Editing an antibody against a DUF1918 protein

The target was a DUF1918 domain-containing protein from Micrococcaceae, possibly one domain of a longer chain. Its site was a patch of strands with neighbouring loops and a short helical stretch. The binder was an antibody Fv, numbered here sequentially along each chain. Every structure and ranking below came from computation, and no affinity was measured.

Target sequence: MNTTELPPATRKGSAVRSTADLSCGDHIEAVYGGAVAHRGQVIRIAPGRELFWITDCPGGTRRLLDLTEFDITHL

Starting design: VH: EVKLVESGGGLVQPGGSLRLSCATSGFTFSSYSMAWVRQPPGKALEWLAFINDEASGGTTDYSASVKGRFTISRDNSQSILYLQMNTLRAEDSATYYCARFNDELIALDYWGQGTLVTVSA VL: QVLMTQTPLSLPVSLGDQASISCRSSQSLLLGSGISYLEWYLQKPGQSPKLLIYKASNRFSGVPDRFSGSGSGTDFTLKISRVEAEDLGVYYCFQATQFPLTFGGGTKLEIK

This is the structural model for those sequences.
Amino acid sequence: MNTTELPPATRKGSAVRSTADLSCGDHIEAVYGGAVAHRGQVIRIAPGRELFWITDCPGGTRRLLDLTEFDITHL
Amino acid sequence: EVKLVESGGGLVQPGGSLRLSCATSGFTFSSYSMAWVRQPPGKALEWLAFINDEASGGTTDYSASVKGRFTISRDNSQSILYLQMNTLRAEDSATYYCARFNDELIALDYWGQGTLVTVSA
Amino acid sequence: QVLMTQTPLSLPVSLGDQASISCRSSQSLLLGSGISYLEWYLQKPGQSPKLLIYKASNRFSGVPDRFSGSGSGTDFTLKISRVEAEDLGVYYCFQATQFPLTFGGGTKLEIK
């Protein structure tokens, strides 16, 4: 199996389909119903649960997201 | 068996400093996020500070009541959690608990016995 | 900040009674999986808090089945079907879906 992963800068705009597509430090955009619901930096990933934490800005609110609720892309 | 044991509490004057320790065993400490929670005598629980696991970069978050005065930190090699408390005030008098955060439950699943901090002139 | 409001503040009971404790959150704790992330803790006199219920309705290891959690979104209930002496203490609801992490104000379960 070939698991070559693109560097973070070349992943801009790529879809996030599971937490395997995320690393801490990634910037993401979460879209619900065609509108941006959240943007932020991934700060923690819950293994095997499709849950992850973001912060929407430095010093901002940390929020738990369920990946299955959103269309998520790398920024 | 998961164990958490706080120490370092005591009597301190206003404006003083104190460092609390939480010795842990029975789990892979570096893989867990940790929290400090306090309880003034006869009052409700108040979350104070959170520190992520090593793989998540050990990043921290604080309640507004202690931000800028308290610092959470961890020594993953010794499996010890710390709370450095500076500029202590009378309202900081409480029992201080450390607790382990469980990612699968999204809960603080195990707590220490607590250590008492009394800030009195 | 997610405010957690518990009622009642004090709940006097006789042993063997059913008890019911309410928690309301100022924001929904329900995520897209259909799970509400609401926890209940019991703090017995002179002891540290212990986890009772996670994800609104799941009993933690070793918790007797007379404890049941229910509710979704913003309104949650903890029920004790037959109160025993070891159930006395202060019950707290809690959320960790957003920082700051927040507890309810507590409900003291005590003998009449």
């Amino acid at each position: 199996m070939n698991t070559t992963e693109l560097p973070p800068a070349t992943r801009k705009g790529s879809a996030v389909r599971s937490t395997a597509d995320l690393s801490c430090g990634d910037h993401i955009e979460a879209v619900y119903g065609g509108a941006v619901a959240h943007r932020g930096q991934v700060i923690r990933i819950a293994p095997g649960r499709e849950l992850f934490w973001i912060t929407d800005c430095p010093g901002g609110t940390r929020r738990l997201l369920d990946l299955t609720e959103f269309d998520i892309t790398h920024l | 068996e998961v164990k958490l044991v706080e120490s370092g509490g005591g009597l301190v004057q206003p404006g003083g400093s104190l460092r609390l320790s939480c010795a842990t065993s029975g789990f892979t400490f570096s893989s867990y996020s940790m929290a400090w929670v306090r309880q003034p005598p006869g009052k409700a629980l108040e979350w104070l500070a959170f520190i992520n696991d090593e793989a998540s970069g050990g990043t921290t978050d604080y309640s507004a009541s202690v931000k800028g005065r308290f610092t959470i930190s961890r020594d993953n090699s010794q499996s010890i959690l710390y709370l450095q408390m500076n500029t202590l005030r009378a309202e900081d008098s409480a029992t201080y608990y450390c607790a382990r955060f469980n990612d699968e439950l999204i809960a603080l699943d195990y707590w220490g016995q607590g250590t008492l901090v009394t800030v009195s002139a | 900040q997610v405010l957690m409001t518990q009622t009642p503040l004090s709940l006097p009971v006789s042993l063997g009674d059913q008890a019911s404790i309410s928690c309301r959150s100022s924001q929904s704790l329900l995520l897209g999986s259909g799970i509400s992330y609401l926890e209940w803790y019991l703090q017995k006199p002179g002891q540290s808090p212990k986890l009772l219920i996670y994800k609104a309705s799941n009993r933690f290891s070793g918790v007797p089945d007379r404890f049941s959690g229910s509710g979704s979104g913003t309104d949650f209930t903890l029920k004790i079907s037959r109160v025993e002496a070891e159930d006395l203490g202060v019950y707290y609801c809690f959320q960790a879906t957003q920082f700051p992490l927040t507890f309810g104000g507590g409900t003291k379960l005590e003998i009449k």

On the target's strands, hydrophobic I43, L51, W53 and L64 mingled with charged R44, R62, R63 and D66. A46 and P47 lay in a loop, and T68 and E69 were helical. A script chose the edits, applying each step to the running best.

The first step changed N to W at heavy position 52, in CDR-H2. The starting design could not be placed reliably, so the asparagine's contacts were unknown. The variant ranked far higher and became the running best. The tryptophan lay against target I43, R44 and W53, where its broad ring probably suited both the hydrophobic side chains and the arginine's long stem.

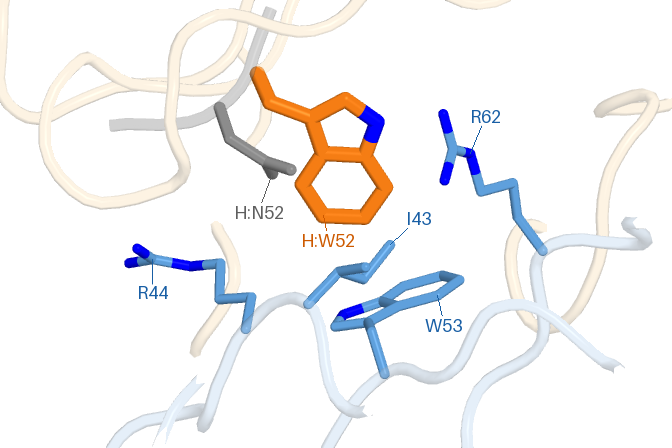
N to W at heavy 52 near target I43, R44, W53 and R62, with the old side chain gray, the new one orange and target residues blue. The close-ups each come from a single predicted structure, whose polar contacts are dashed; a bond that most other predictions lack is treated as absent in the text.

Next came F to M at heavy 101 in CDR-H3 and Y to Q at light 37 in CDR-L1. The old rings touched target W53 and L51, respectively. The ranking held about level, and the edits were dropped. Neither replacement kept a steady contact, but light L31 shifted onto target L51, perhaps compensating.

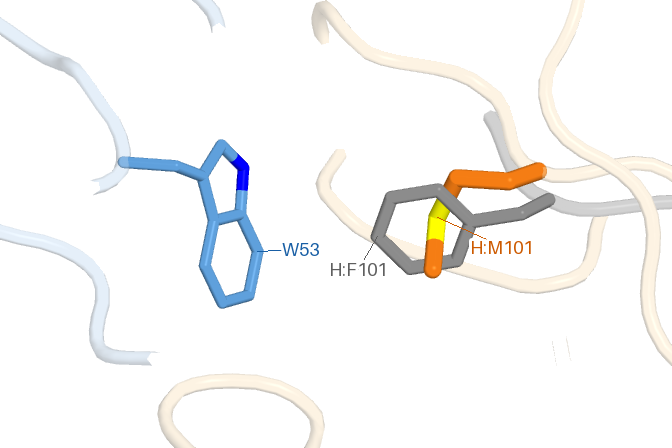
F to M at heavy 101, beside target W53.

L to W at light 31 replaced a CDR-L1 leucine resting on target L64 and D66. This design ranked lower. The tryptophan touched target D66, E69 and F70 but left L64, and light S33 lost its backbone hydrogen bond to D66. The bulky ring may have displaced the loop.

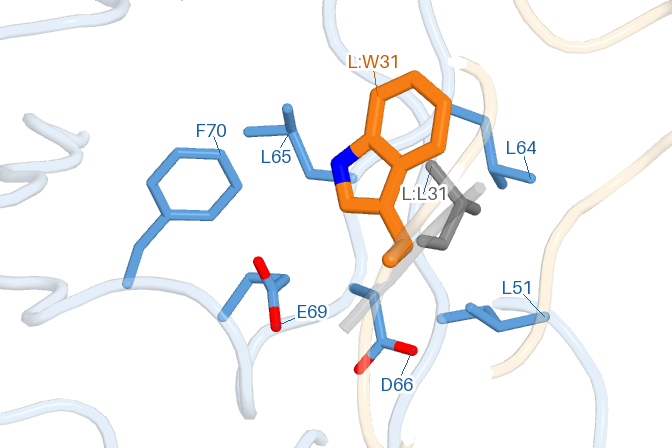
L to W at light 31, near target L64, D66, E69 and F70.

In CDR-L3, Q to T at light 98 shortened a side chain that leaned on target R63. The rank hardly moved, so glutamine stayed. Threonine only grazed target T61, R62 and R63, while light T97 gained contact with L64. The glutamine's contact seemed dispensable.

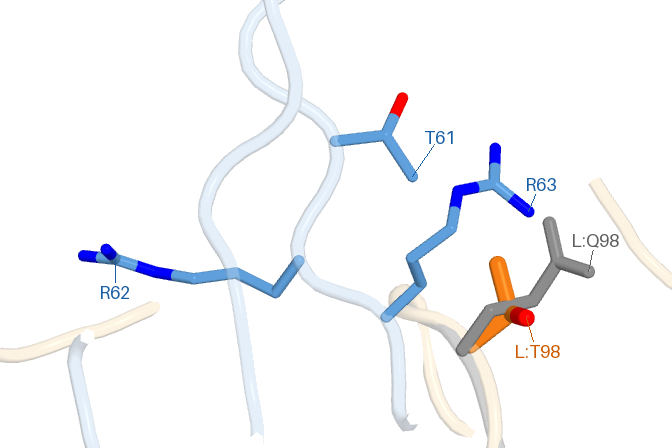
Q to T at light 98, beside target T61, R62 and R63.

The following step combined W to D at heavy 52, L to S at light 31 and S to N at light 36. The tryptophan covered target I43, R44 and W53, the leucine met L64 and D66, and the serine had no stable partner. Together they ranked lower. The aspartate formed salt bridges with target R44 and R62, light S31 hydrogen-bonded to D66, and light N36 stayed free. The new polar contacts may not have repaid the lost hydrophobic ones.

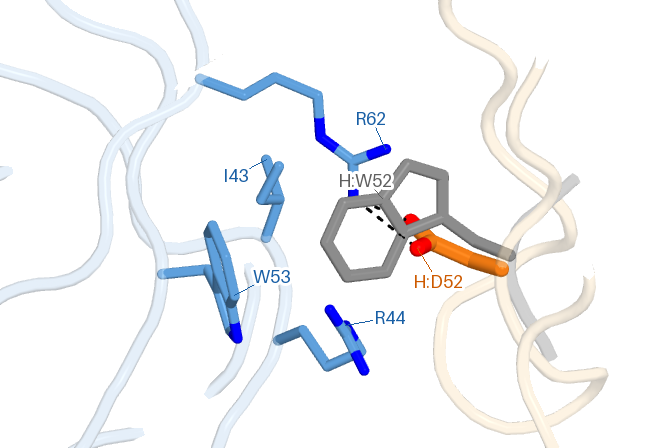
W to D at heavy 52, among target I43, R44, W53 and R62.

S to Q at heavy 56, in CDR-H2, came with Q to V at light 98. The serine hydrogen-bonded to target R44, and the light-chain glutamine touched R63. The pair ranked higher and was carried forward. Heavy Q56 lay against R44 without that bond, light V98 brushed target T61 to R63, and light T97 met L64. Similar light-chain shifts had earlier made no difference, so the contacts left this gain unexplained.

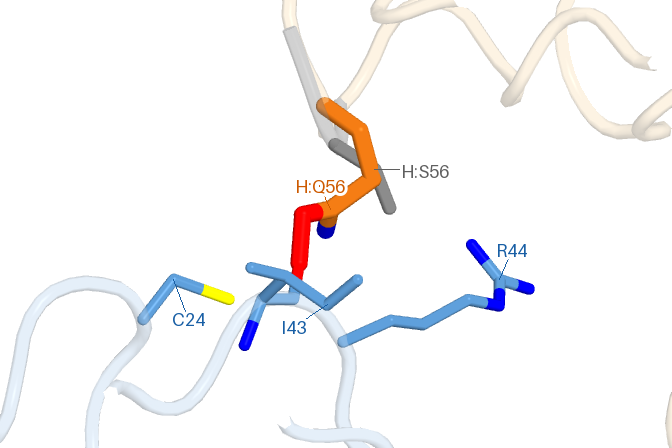
S to Q at heavy 56, near target C24, I43 and R44.

Then W to G at heavy 52 was paired with D to E at heavy 103, in CDR-H3. The tryptophan still covered target I43, R44 and W53, while the aspartate made a salt bridge with R44 and touched P47. The result ranked far lower. Glutamate kept both contacts and added target A46, but glycine held nothing steadily, making the missing ring the likelier cause.

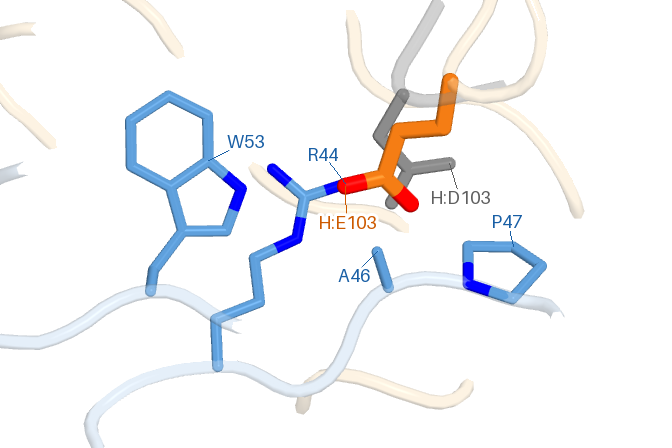
D to E at heavy 103, with target R44, A46, P47 and W53.

The next step made Q to G at heavy 56, D to I at heavy 103 and L to R at light 31. The glutamine rested on target R44, the aspartate met R44 and P47, and the leucine touched L64 and D66. This combination ranked higher and became the running best. Isoleucine gave up the salt bridge to nestle against target R44, A46, P47 and W53. Arginine hydrogen-bonded to the target's L64 backbone and lay along D66. Glycine made little contact, though neighbouring heavy A55 now reached R44. Fuller hydrophobic coverage and the new hydrogen bond plausibly helped, but no edit was isolated.

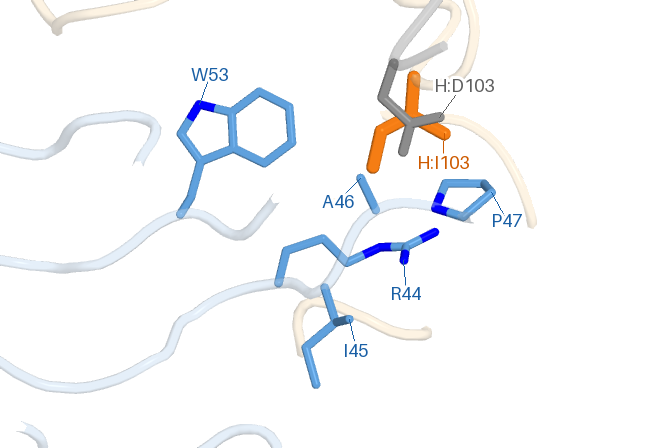
D to I at heavy 103, with target R44, I45, A46, P47 and W53.

W to K at heavy 52 was then joined by I to W at heavy 106 and T to D at light 97. The tryptophan met target I43, R44 and W53, and the CDR-H3 isoleucine also touched W53. The CDR-L3 threonine rested on target L64 and paired with its backbone. The design ranked far lower and could no longer be placed reliably. Lysine near an arginine, crowding at W53 or aspartate beside a leucine could each have contributed.

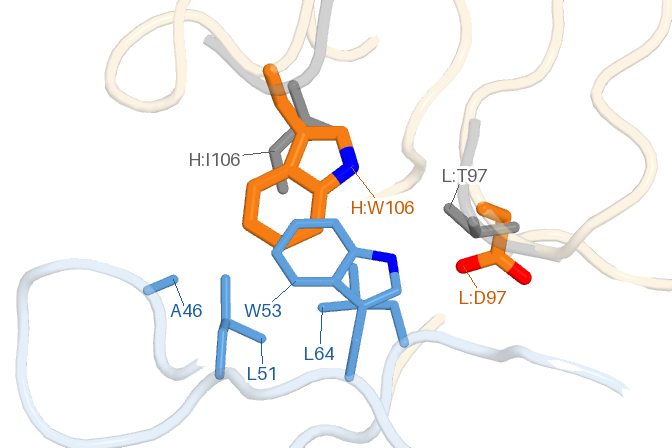
I to W at heavy 106 and T to D at light 97, laid onto the earlier pose near target A46, L51, W53 and L64.

Serine went into several sites at once: A to S at heavy 55, G to S at light 32 and T to S at light 97. The alanine touched target R44, the CDR-L1 glycine's backbone hydrogen-bonded to D66 and E69, and the threonine held L64. The ranking fell far lower. Heavy S55 kept its contact, while light S97 kept only the backbone pairing. Light S32 bonded to target T68 and E69 but lost D66, and light R31 and S33 lost their bonds to L64 and D66. A disturbed CDR-L1 was a plausible cause.

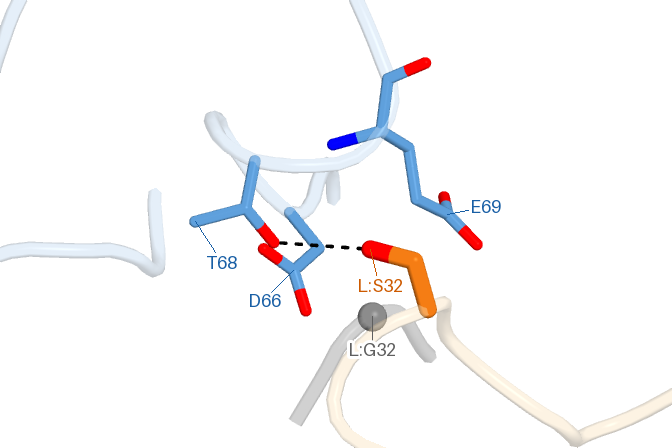
G to S at light 32, near target D66, T68 and E69.

Another step combined W to D at heavy 52, S to N at light 36 and F to Y at light 99. The tryptophan lay on target I43, R44 and W53, the serine was free, and the CDR-L3 phenylalanine met R62 through side chain and backbone. It ranked far lower. Tyrosine preserved those contacts and added target W53, and asparagine found no partner. Aspartate offered only a salt bridge to R44, which heavy A55 no longer touched. Suspicion again fell on losing the tryptophan.

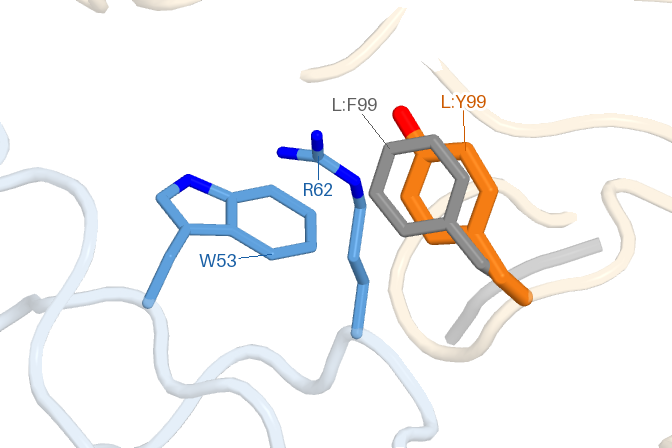
F to Y at light 99, beside target W53 and R62.

G to I at light 32 was tried alone, replacing the glycine whose backbone bonded to target D66 and E69. The variant ranked lower. Isoleucine held on to E69, but both it and light S33 lacked the backbone bonds to D66. Glycine probably allowed a close approach or loop shape that side chains hindered.

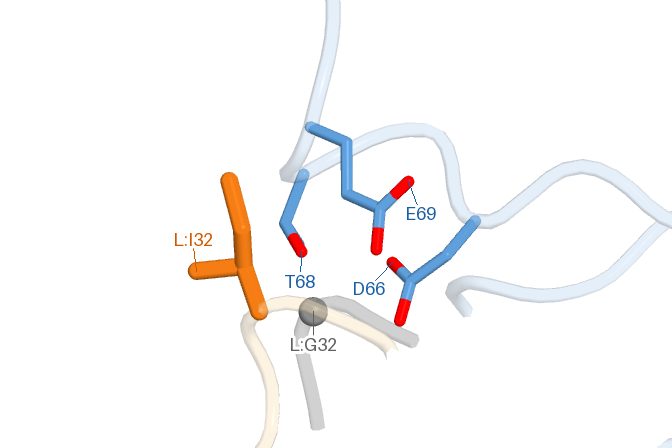
G to I at light 32, near target D66, T68 and E69.

A to L at heavy 55, G to Q at heavy 56 and G to Y at light 32 followed. The alanine touched target R44, the heavy glycine skimmed I43 and R44, and the light glycine bonded to D66 and E69. These edits ranked far lower. Glutamine gained a hydrogen bond to the target's I43 backbone, but leucine had no lasting contact and tyrosine lost the glycine's bonds. Added bulk in either loop may have been responsible.

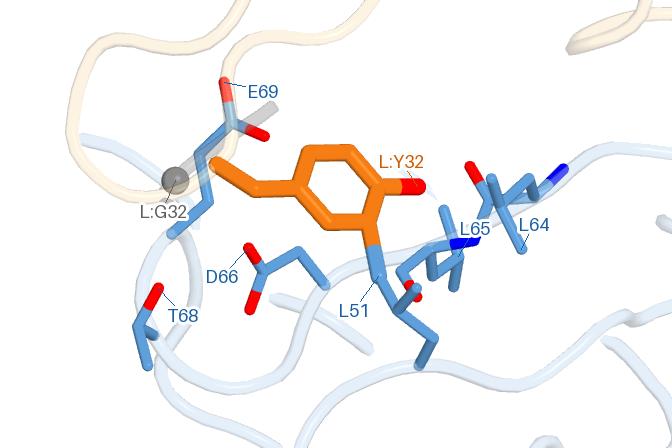
G to Y at light 32, with target residues including D66, T68 and E69.

A to G at heavy 55 removed the methyl group that touched target R44. The design ranked about the same, and alanine was retained. Glycine only brushed target C24, I43 and R44, suggesting that the methyl contributed little.

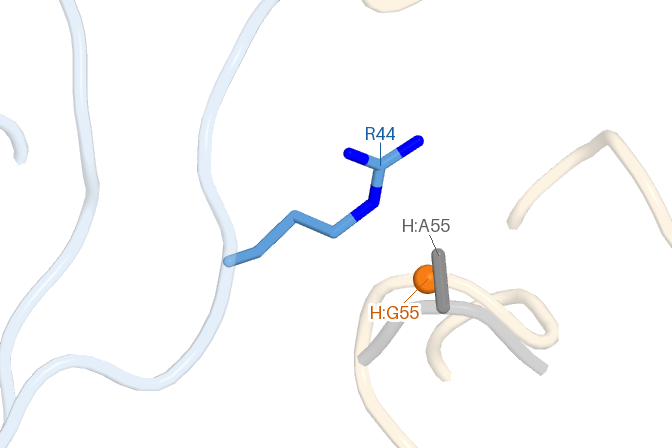
A to G at heavy 55, beside target R44.

A to V at heavy 55 was paired with G to L at light 32, changing the residues that met target R44 and target D66 and E69, respectively. The pair ranked far lower. Valine still touched R44, but leucine lost the glycine's backbone bonds, and light S33 let go of D66. This fitted a preference for glycine at light 32, though valine might have shared the blame.

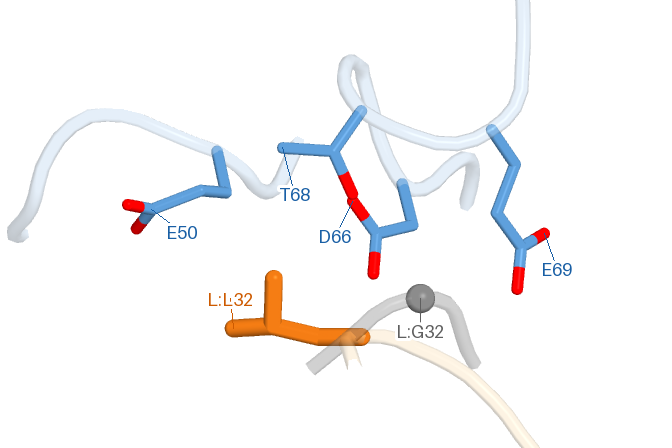
G to L at light 32, near target E50, D66, T68 and E69.

L to I at light 38 changed a CDR-L1 residue with no stable target contact. The ranking was essentially unchanged, and leucine stayed. Isoleucine also made no steady contact, which probably explained the indifference.

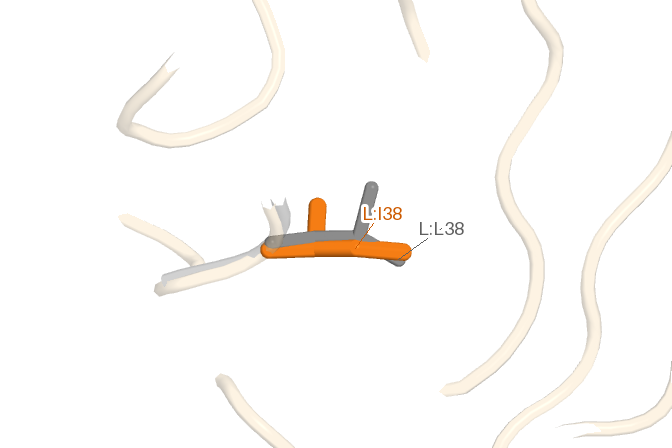
L to I at light 38, with no target residue close enough to draw.

The overall best came from the eighth step, ranking far higher than the start with a confidently predicted interface. It carried N to W at heavy 52, S to G at heavy 56, D to I at heavy 103, L to R at light 31 and Q to V at light 98.

Final design: VH: EVKLVESGGGLVQPGGSLRLSCATSGFTFSSYSMAWVRQPPGKALEWLAFIWDEAGGGTTDYSASVKGRFTISRDNSQSILYLQMNTLRAEDSATYYCARFNIELIALDYWGQGTLVTVSA VL: QVLMTQTPLSLPVSLGDQASISCRSSQSLLRGSGISYLEWYLQKPGQSPKLLIYKASNRFSGVPDRFSGSGSGTDFTLKISRVEAEDLGVYYCFQATVFPLTFGGGTKLEIK

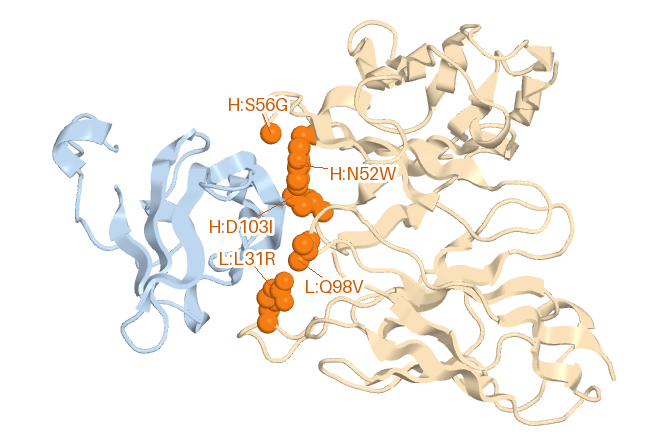
The final complex, with the target pale blue, the binder pale orange and side chains that differ from the start as orange spheres.

The predictions favored hydrophobic cover over target I43, R44 and W53, above all from tryptophan at heavy 52. Heavy I103 extended that cover to A46 and P47, heavy F101 and I106 flanked W53, and heavy D53 and D61 supplied salt bridges to target R44 and R62. On the light chain, they favored backbone hydrogen bonds: T97 and F99 with target L64 and R62, and G32 and S33 with D66, beside an R31 reaching the L64 backbone. Light 38 and 98 tolerated the swaps tried, and heavy 55 accepted alanine or glycine. The edits to avoid, by these predictions, were trading heavy W52 for a small or charged residue, putting tryptophan at light 31, and adding a side chain at light 32.